A phenylalanine on a strand of HicB, an antitoxin from Nocardiaceae, sits at the centre of the site addressed by this 78-residue minibinder.

Target sequence: MKVTAHAVRIGEWWTVDVPEVDGLFIPAKRLDQIPAMVADAAALLTEVAADQVEVTLDYDLGDPAVLRNIAEAKQRSAEAQRAVEKASRLSRALVRDLRARGLSVRDVATILEISHQRVAQLDKEHTTT

Starting binder: DKDLIPLSFEVFFLFGGKGYEWRVRLYRSGRVEIEFIKVTGEDDNVSEEFFKEAVEDLEDFLYASRDFFSKKLEKFLQ

Predicted starting complex, target first:
């Protein structure tokens, strides 16, 4: 069951409206509380299990440009994390290959521009086979 | 007075795995009536202290959100 929790900030409250569930309104203090509160309320009202309720949180900040900027920042952050993970995998593979060619830990460190302690660490992770 | 027919809706508080159902009546005069309906869940015992806090929070919430609910009233009355 898929529902949308429309959260509007009013005073100290988030006023939550769930149009897929007739008459459901939820007072919340924090955004992080809303998905669980909506899932539990929808489960009570519709007899669907709470873990079968998929909640999309849609908060109203009154400015579509702010929401777009938030989405872009999240996308850029996710791209950066994936790039870091890929660089780490490439470095481990390169350490393995360069060491197998007979290069010293210090030569590999110079080539990859990382500390020789880091090369030794990566080399240990692969030499236990 | 027939012109003072309220908008009636239910509000759910979820706390400790229990659903607390309240019926709210919003009158065009600005009067608000709040009625506790039931606790929904496996345990229907409610402490007096929790009940008092829940009523105070519900009243604060309804007061803060009065314009939001008044806008919903307009849609229901059209």

That residue, target F25, initially touches binder F9, F68 and F69. The binder's first strand also reaches a target helix bearing M37 and L45, while its helix lies across target I10, W13 and T15. All structures and binding outcomes here are predicted, not measured. Each variant is made from, and compared with, the best design so far, called the reference.

## Variant 1

The mutation is E to P at position 10, where the binder's first strand only grazes target G23 and F25. It makes predicted binding much stronger and is carried forward. P10 rests against target D22, L24 and L45 and forms a backbone hydrogen bond with F25, while binder R23 gains a salt bridge to target D22. The compact, rigid ring probably helps seat the two strands together.

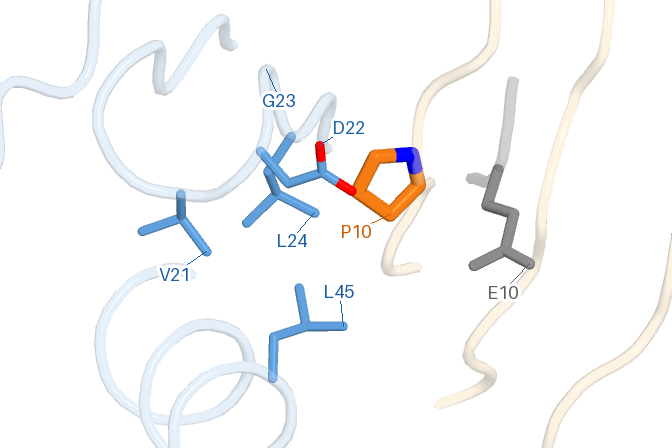
E to P at position 10, with the old side chain gray, the new one orange, and target V21, D22, G23, L24 and L45 blue. Throughout, dashed lines are the polar contacts of just the one model drawn; only those that persist from model to model count as bonds in the text.

## Variant 2

Binder F13, on the same strand, lies against target W13 and P27. Introducing F to Q at position 13 is predicted to lower binding sharply. No reliable complex emerges, so the loss of aromatic packing in this background is only a possible explanation.

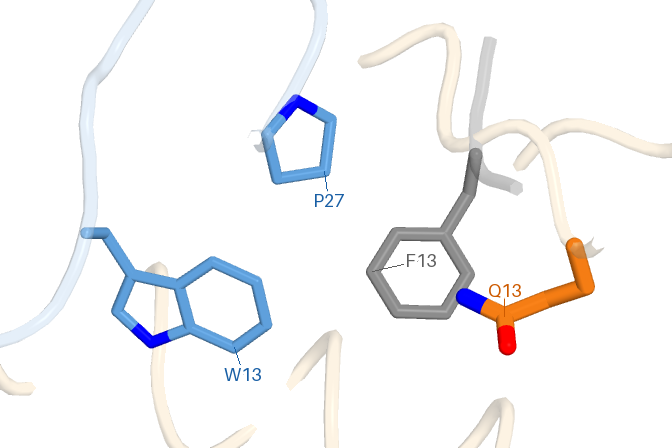
F to Q at position 13, overlaid on the reference pose beside target W13 and P27.

## Variant 3

P to D at position 10 replaces the ring that touches target D22, L24 and L45. It renders the binder far less potent in the prediction. D10 makes backbone hydrogen bonds with target G23 and F25, but the ring's packing disappears, along with binder R23's salt bridge and binder V11's contact with F25. Backbone pairing alone seems insufficient.

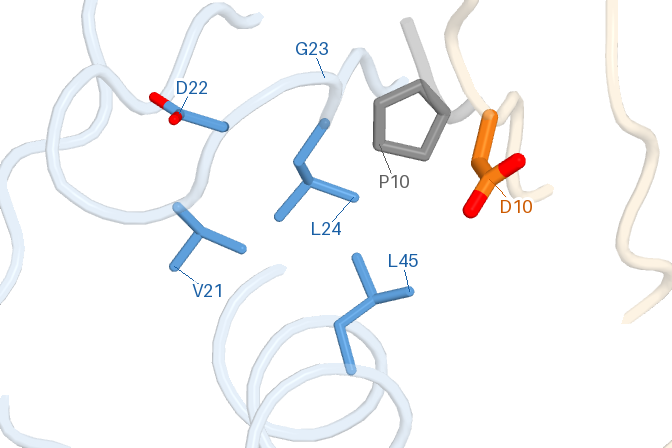
P to D at position 10, near target D22, G23, L24 and L45.

## Variant 4

V to N at position 11 accompanies L to G at position 14. Binder V11 contacts target F25 and P27, and L14 contacts target M37. The pair reads as a large loss for predicted binding, with no dependable docking arrangement. Both mutations remove nonpolar surface and may destabilize the strand, but their effects cannot be separated.

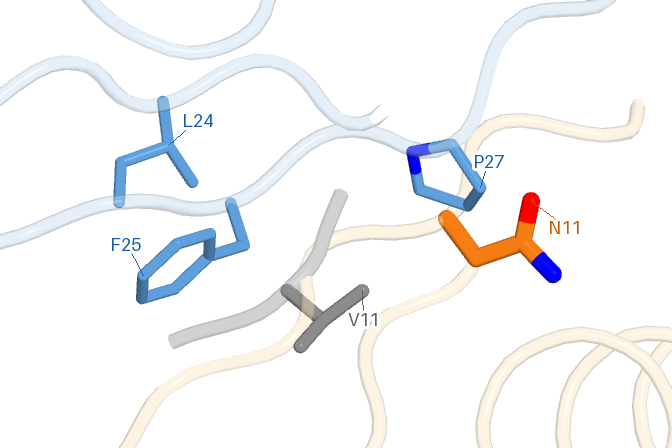
V to N at position 11, overlaid on the reference pose beside target L24, F25 and P27.

## Variant 5

P to F at position 10 puts an aromatic group where proline meets target D22, L24 and L45. This binder is expected to stick less well than the reference. F10 pairs with the backbone of target G23 and F25, and binder F9 gains contact with G23. However, the proline's packing, binder R23's salt bridge and binder V11's contact with F25 are lost, suggesting that hydrophobicity cannot replace proline's shape.

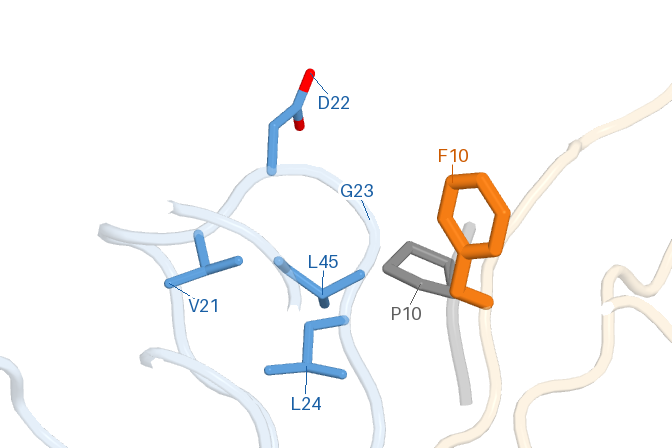
P to F at position 10, near target D22, G23, L24 and L45.

## Variant 6

F to V at position 9 shrinks a side chain that leans on target F25. Against the reference, computed binding is much weaker. The binder cannot be placed with confidence; valine may be too short to cover the target's ring.

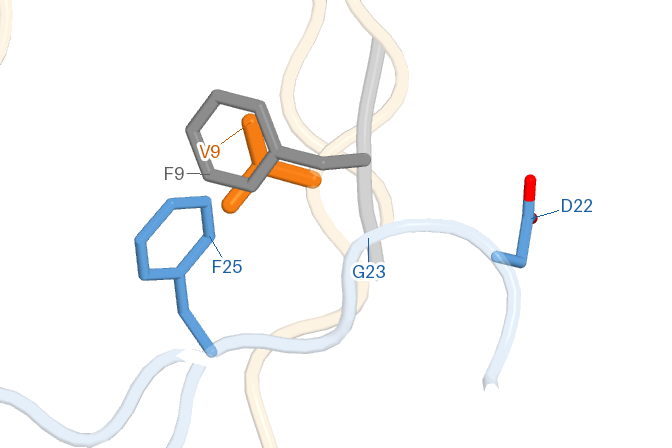
F to V at position 9, overlaid on the reference pose beside target D22, G23 and F25.

## Variant 7

F to N at position 13 is combined with F to D at position 61, in the binder's helix. Both phenylalanines touch target W13 and P27, and F61 also touches T15. The pair makes predicted binding much weaker and leaves the complex uncertain. Placing polar groups, one charged, against a largely nonpolar patch is plausibly costly.

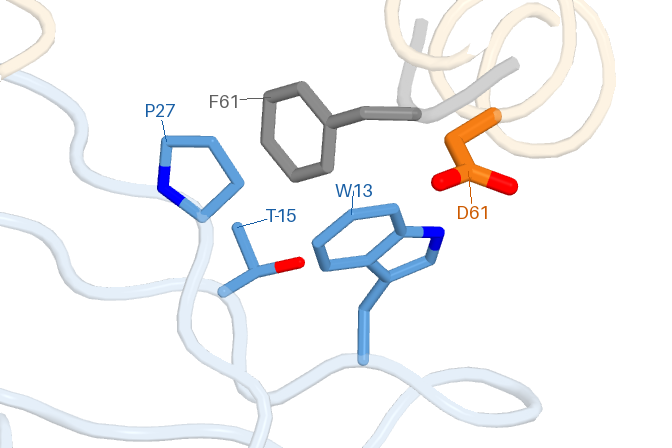
F to D at position 61, overlaid on the reference pose beside target W13, T15 and P27.

## Variant 8

Binder P10 meets target D22, L24 and L45, while binder F61 covers target W13, T15 and P27. Introducing P to M at position 10 with F to T at position 61 is expected to lower binding greatly. No trustworthy pose results. Two separate patches are probably disturbed, though neither mutation is tested alone.

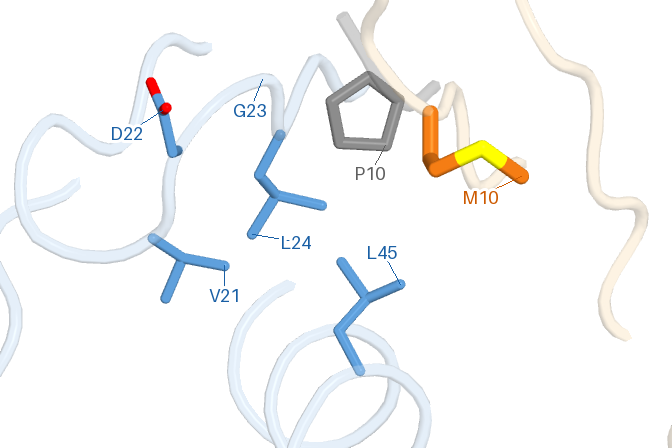
P to M at position 10, near target D22, G23, L24 and L45.

## Variant 9

D to E at position 57 joins F to H at position 61. Binder D57 only brushes target W13, whereas F61 lies across W13, T15 and P27. Together they render the modelled binder far less potent. Histidine's polarity may suit the patch poorly, but without a reliable pose the cause remains open.

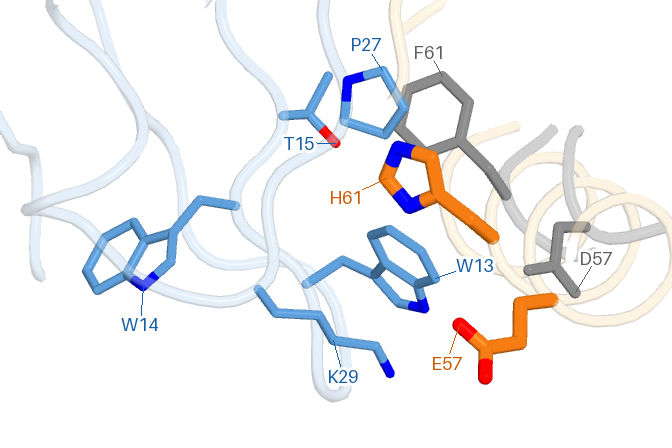
F to H at position 61 and D to E at position 57, near target W13, T15, P27 and K29.

## Variant 10

E to L at position 21 alters a residue on the binder's second strand that touches target L45. The prediction is a gain for binding, and this variant becomes the reference. L21 reaches both L44 and L45 on the target helix, whose leucines probably favor a hydrocarbon neighbor over a carboxylate.

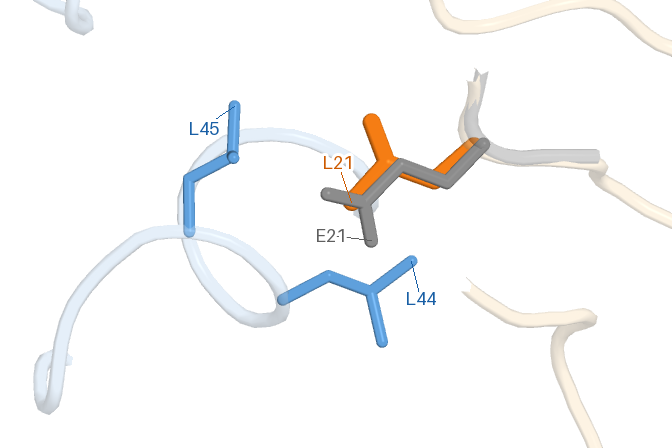
E to L at position 21, beside target L44 and L45.

## Variant 11

F to M at position 13 and F to N at position 61 replace both rings over target W13 and P27; F61 also contacts T15. This binder is predicted to stick about as well as the reference, which is retained. Both new residues touch only P27. Binder L62 gains target F25, binder F68 trades target I10 for D17, and binder F12 and K38 lose target D40 and L44, respectively. Repacking may compensate, but the contacts do not clearly explain the tolerance.

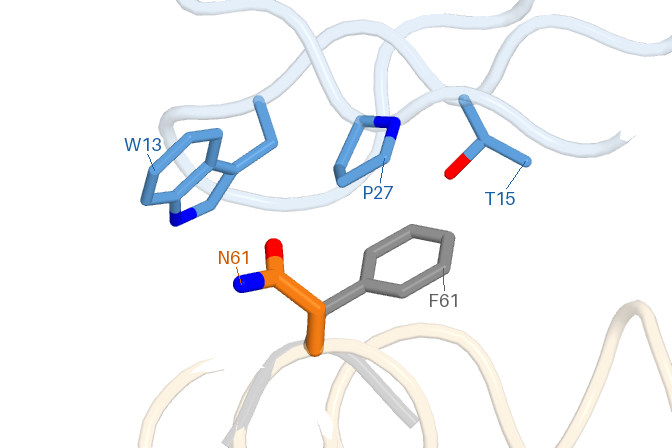
F to N at position 61, near target W13, T15 and P27.

## Variant 12

S to H at position 65 enlarges a helix residue that hydrogen-bonds to target T15. Relative to the reference, predicted binding is weaker. H65 keeps that bond and adds packing with target I10, W13 and T15, so the contacts do not explain the decline. Crowding is one possibility.

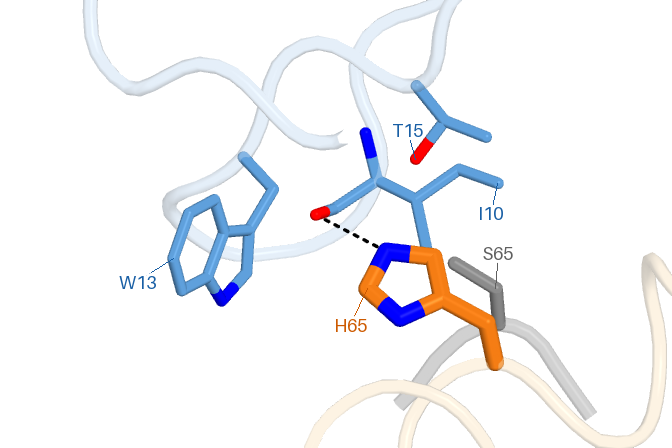
S to H at position 65, near target I10, W13 and T15.

## Variant 13

F to Q at position 13 is paired with D to P at position 44. Binder F13 touches target W13 and P27, while D44 lies in a loop with no lasting target contact. The pair makes computed binding stronger, and both mutations enter the reference.

Q13 touches only P27, P44 makes no steady contact, and binder K38 loses its packing with target L44. Proline might stiffen the loop, but the contacts offer no explanation. The contrast with variant 2 cannot be assigned to P44 alone, because binder L21 is now also present.

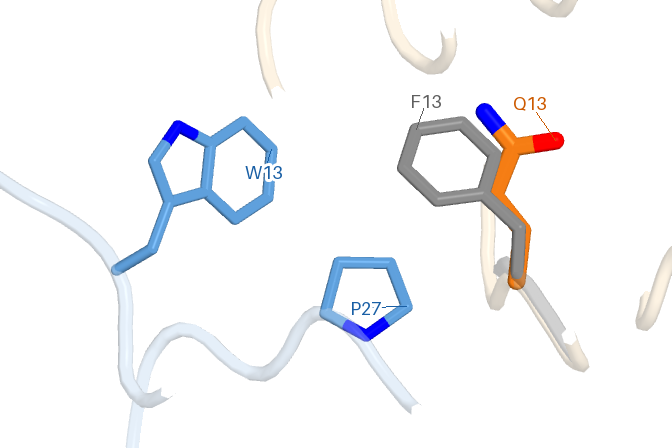
F to Q at position 13, beside target W13 and P27.

## Variant 14

Binder F12 pairs with the backbone of target F25 and nestles against M37, D40, A41 and L44 on the target helix. Introducing F to Y at position 12 is predicted to leave binding intact, and the reference stands. Y12 keeps the same contacts, so its hydroxyl apparently adds little.

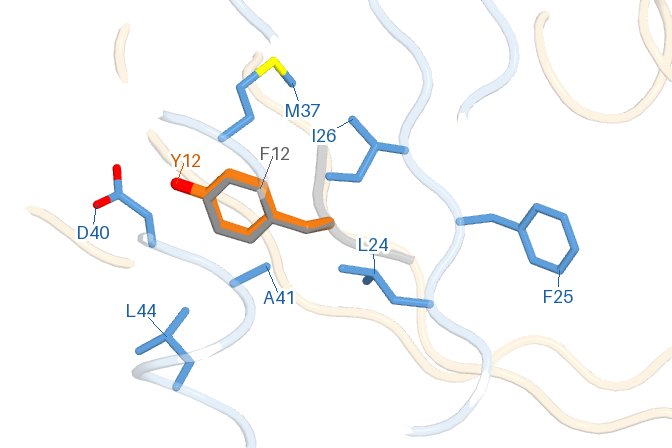
F to Y at position 12, among target F25, M37, D40, A41 and L44.

## Variant 15

L to Y at position 14 changes the binder's neighbor of target M37. It renders the binder neither more nor less potent in the prediction and is not kept. Y14 retains M37 and adds a hydrogen bond to target D40, which may merely replace bonds to water.

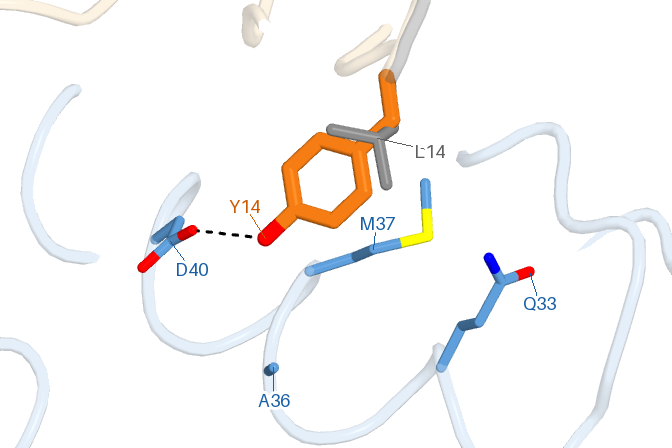
L to Y at position 14, near target Q33, A36, M37 and D40.

## Variant 16

F to I at position 9 comes with F to I at position 61. Binder F9 contacts target F25, and F61 contacts target W13, T15 and P27. The combination amounts to a loss for predicted binding. I9 only skims target G23 and F25, and I61 loses T15. Binder S65's hydrogen bond and the contacts of binder V11 and Q13 with P27 also vanish. New packing elsewhere, including binder F12 on target I26, apparently fails to compensate for the smaller side chains.

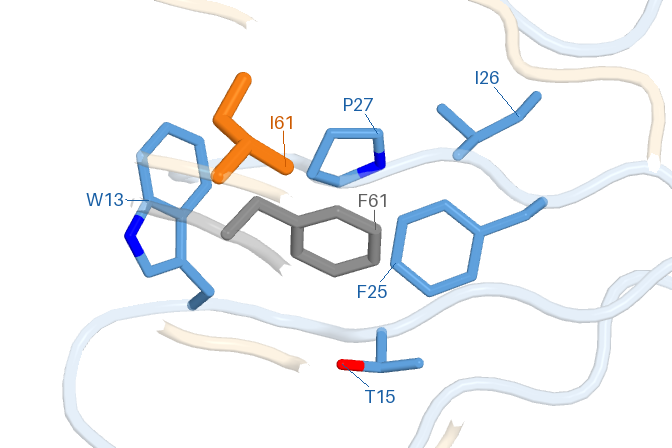
F to I at position 61, near target W13, T15, F25 and P27.

## Variant 17

L to V at position 14 shortens the side chain touching target M37. This binder is expected to stick as well as the reference, which stays unchanged. V14 still reaches M37, suggesting that modest nonpolar contact suffices.

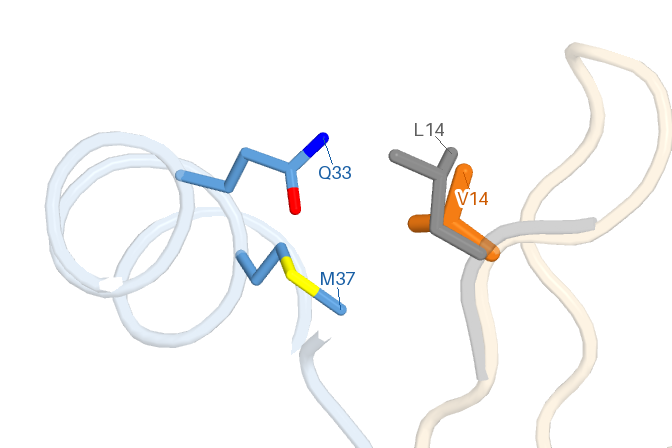
L to V at position 14, beside target Q33 and M37.

## Variant 18

R to H at position 23 accompanies K to F at position 38, on the binder's second and third strands. R23 forms a salt bridge with target D22, and K38 scarcely reaches target L44. Compared with the reference, predicted binding is far weaker. Neither new residue holds a target contact. Binder P10 loses D22 and its backbone bond to target F25, and binder V11 also loses F25, although binder L7 and W22 gain contacts. Losing the salt bridge may loosen the strand pairing, but neither mutation is isolated.

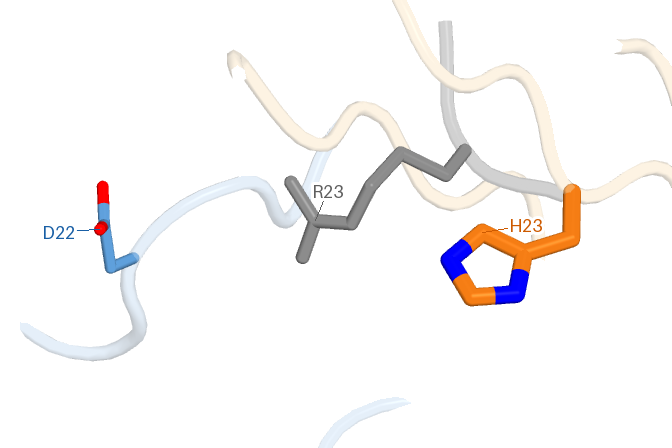
R to H at position 23, beside target D22.

## The best design and the target's preferences

Variant 13 is the best overall, with far stronger predicted binding than the start and a confidently modelled interface. It carries E to P at position 10, F to Q at position 13, E to L at position 21 and D to P at position 44.

Final binder: DKDLIPLSFPVFQLFGGKGYLWRVRLYRSGRVEIEFIKVTGEDPNVSEEFFKEAVEDLEDFLYASRDFFSKKLEKFLQ

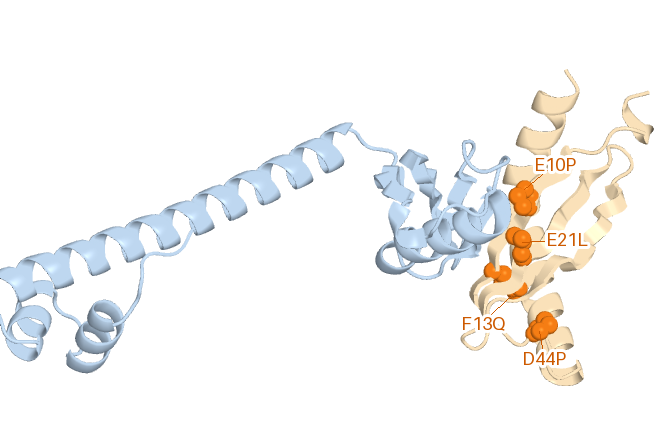
The final complex, with the target pale blue, the binder pale orange and side chains that differ from the start as orange spheres.

The predictions favor a binder strand paired with the backbone of target F25, with binder F9, V11, F68 and F69 gathered around that residue. Proline is preferred at binder position 10, with R23 opposite target D22. The target helix is best met by nonpolar surface: leucine at binder position 21, phenylalanine or tyrosine at 12, and leucine, valine or tyrosine at 14. On the binder's helix, F61 covers target W13 and P27, a small S65 bonds to target T15, and K72, which is never varied, pairs with target D17.

The predictions disfavor shrinking binder F9, replacing P10, placing histidine at 65, or making the paired changes tried at 11 and 14 or at 23 and 38. Positions 13 and 61 depend on context: glutamine at 13 appears in both a large loss and a gain, and every pair that replaces F61 fares worse except M13 with N61. Keeping F61 is therefore the safer choice, and added contacts alone do not assure better predicted binding.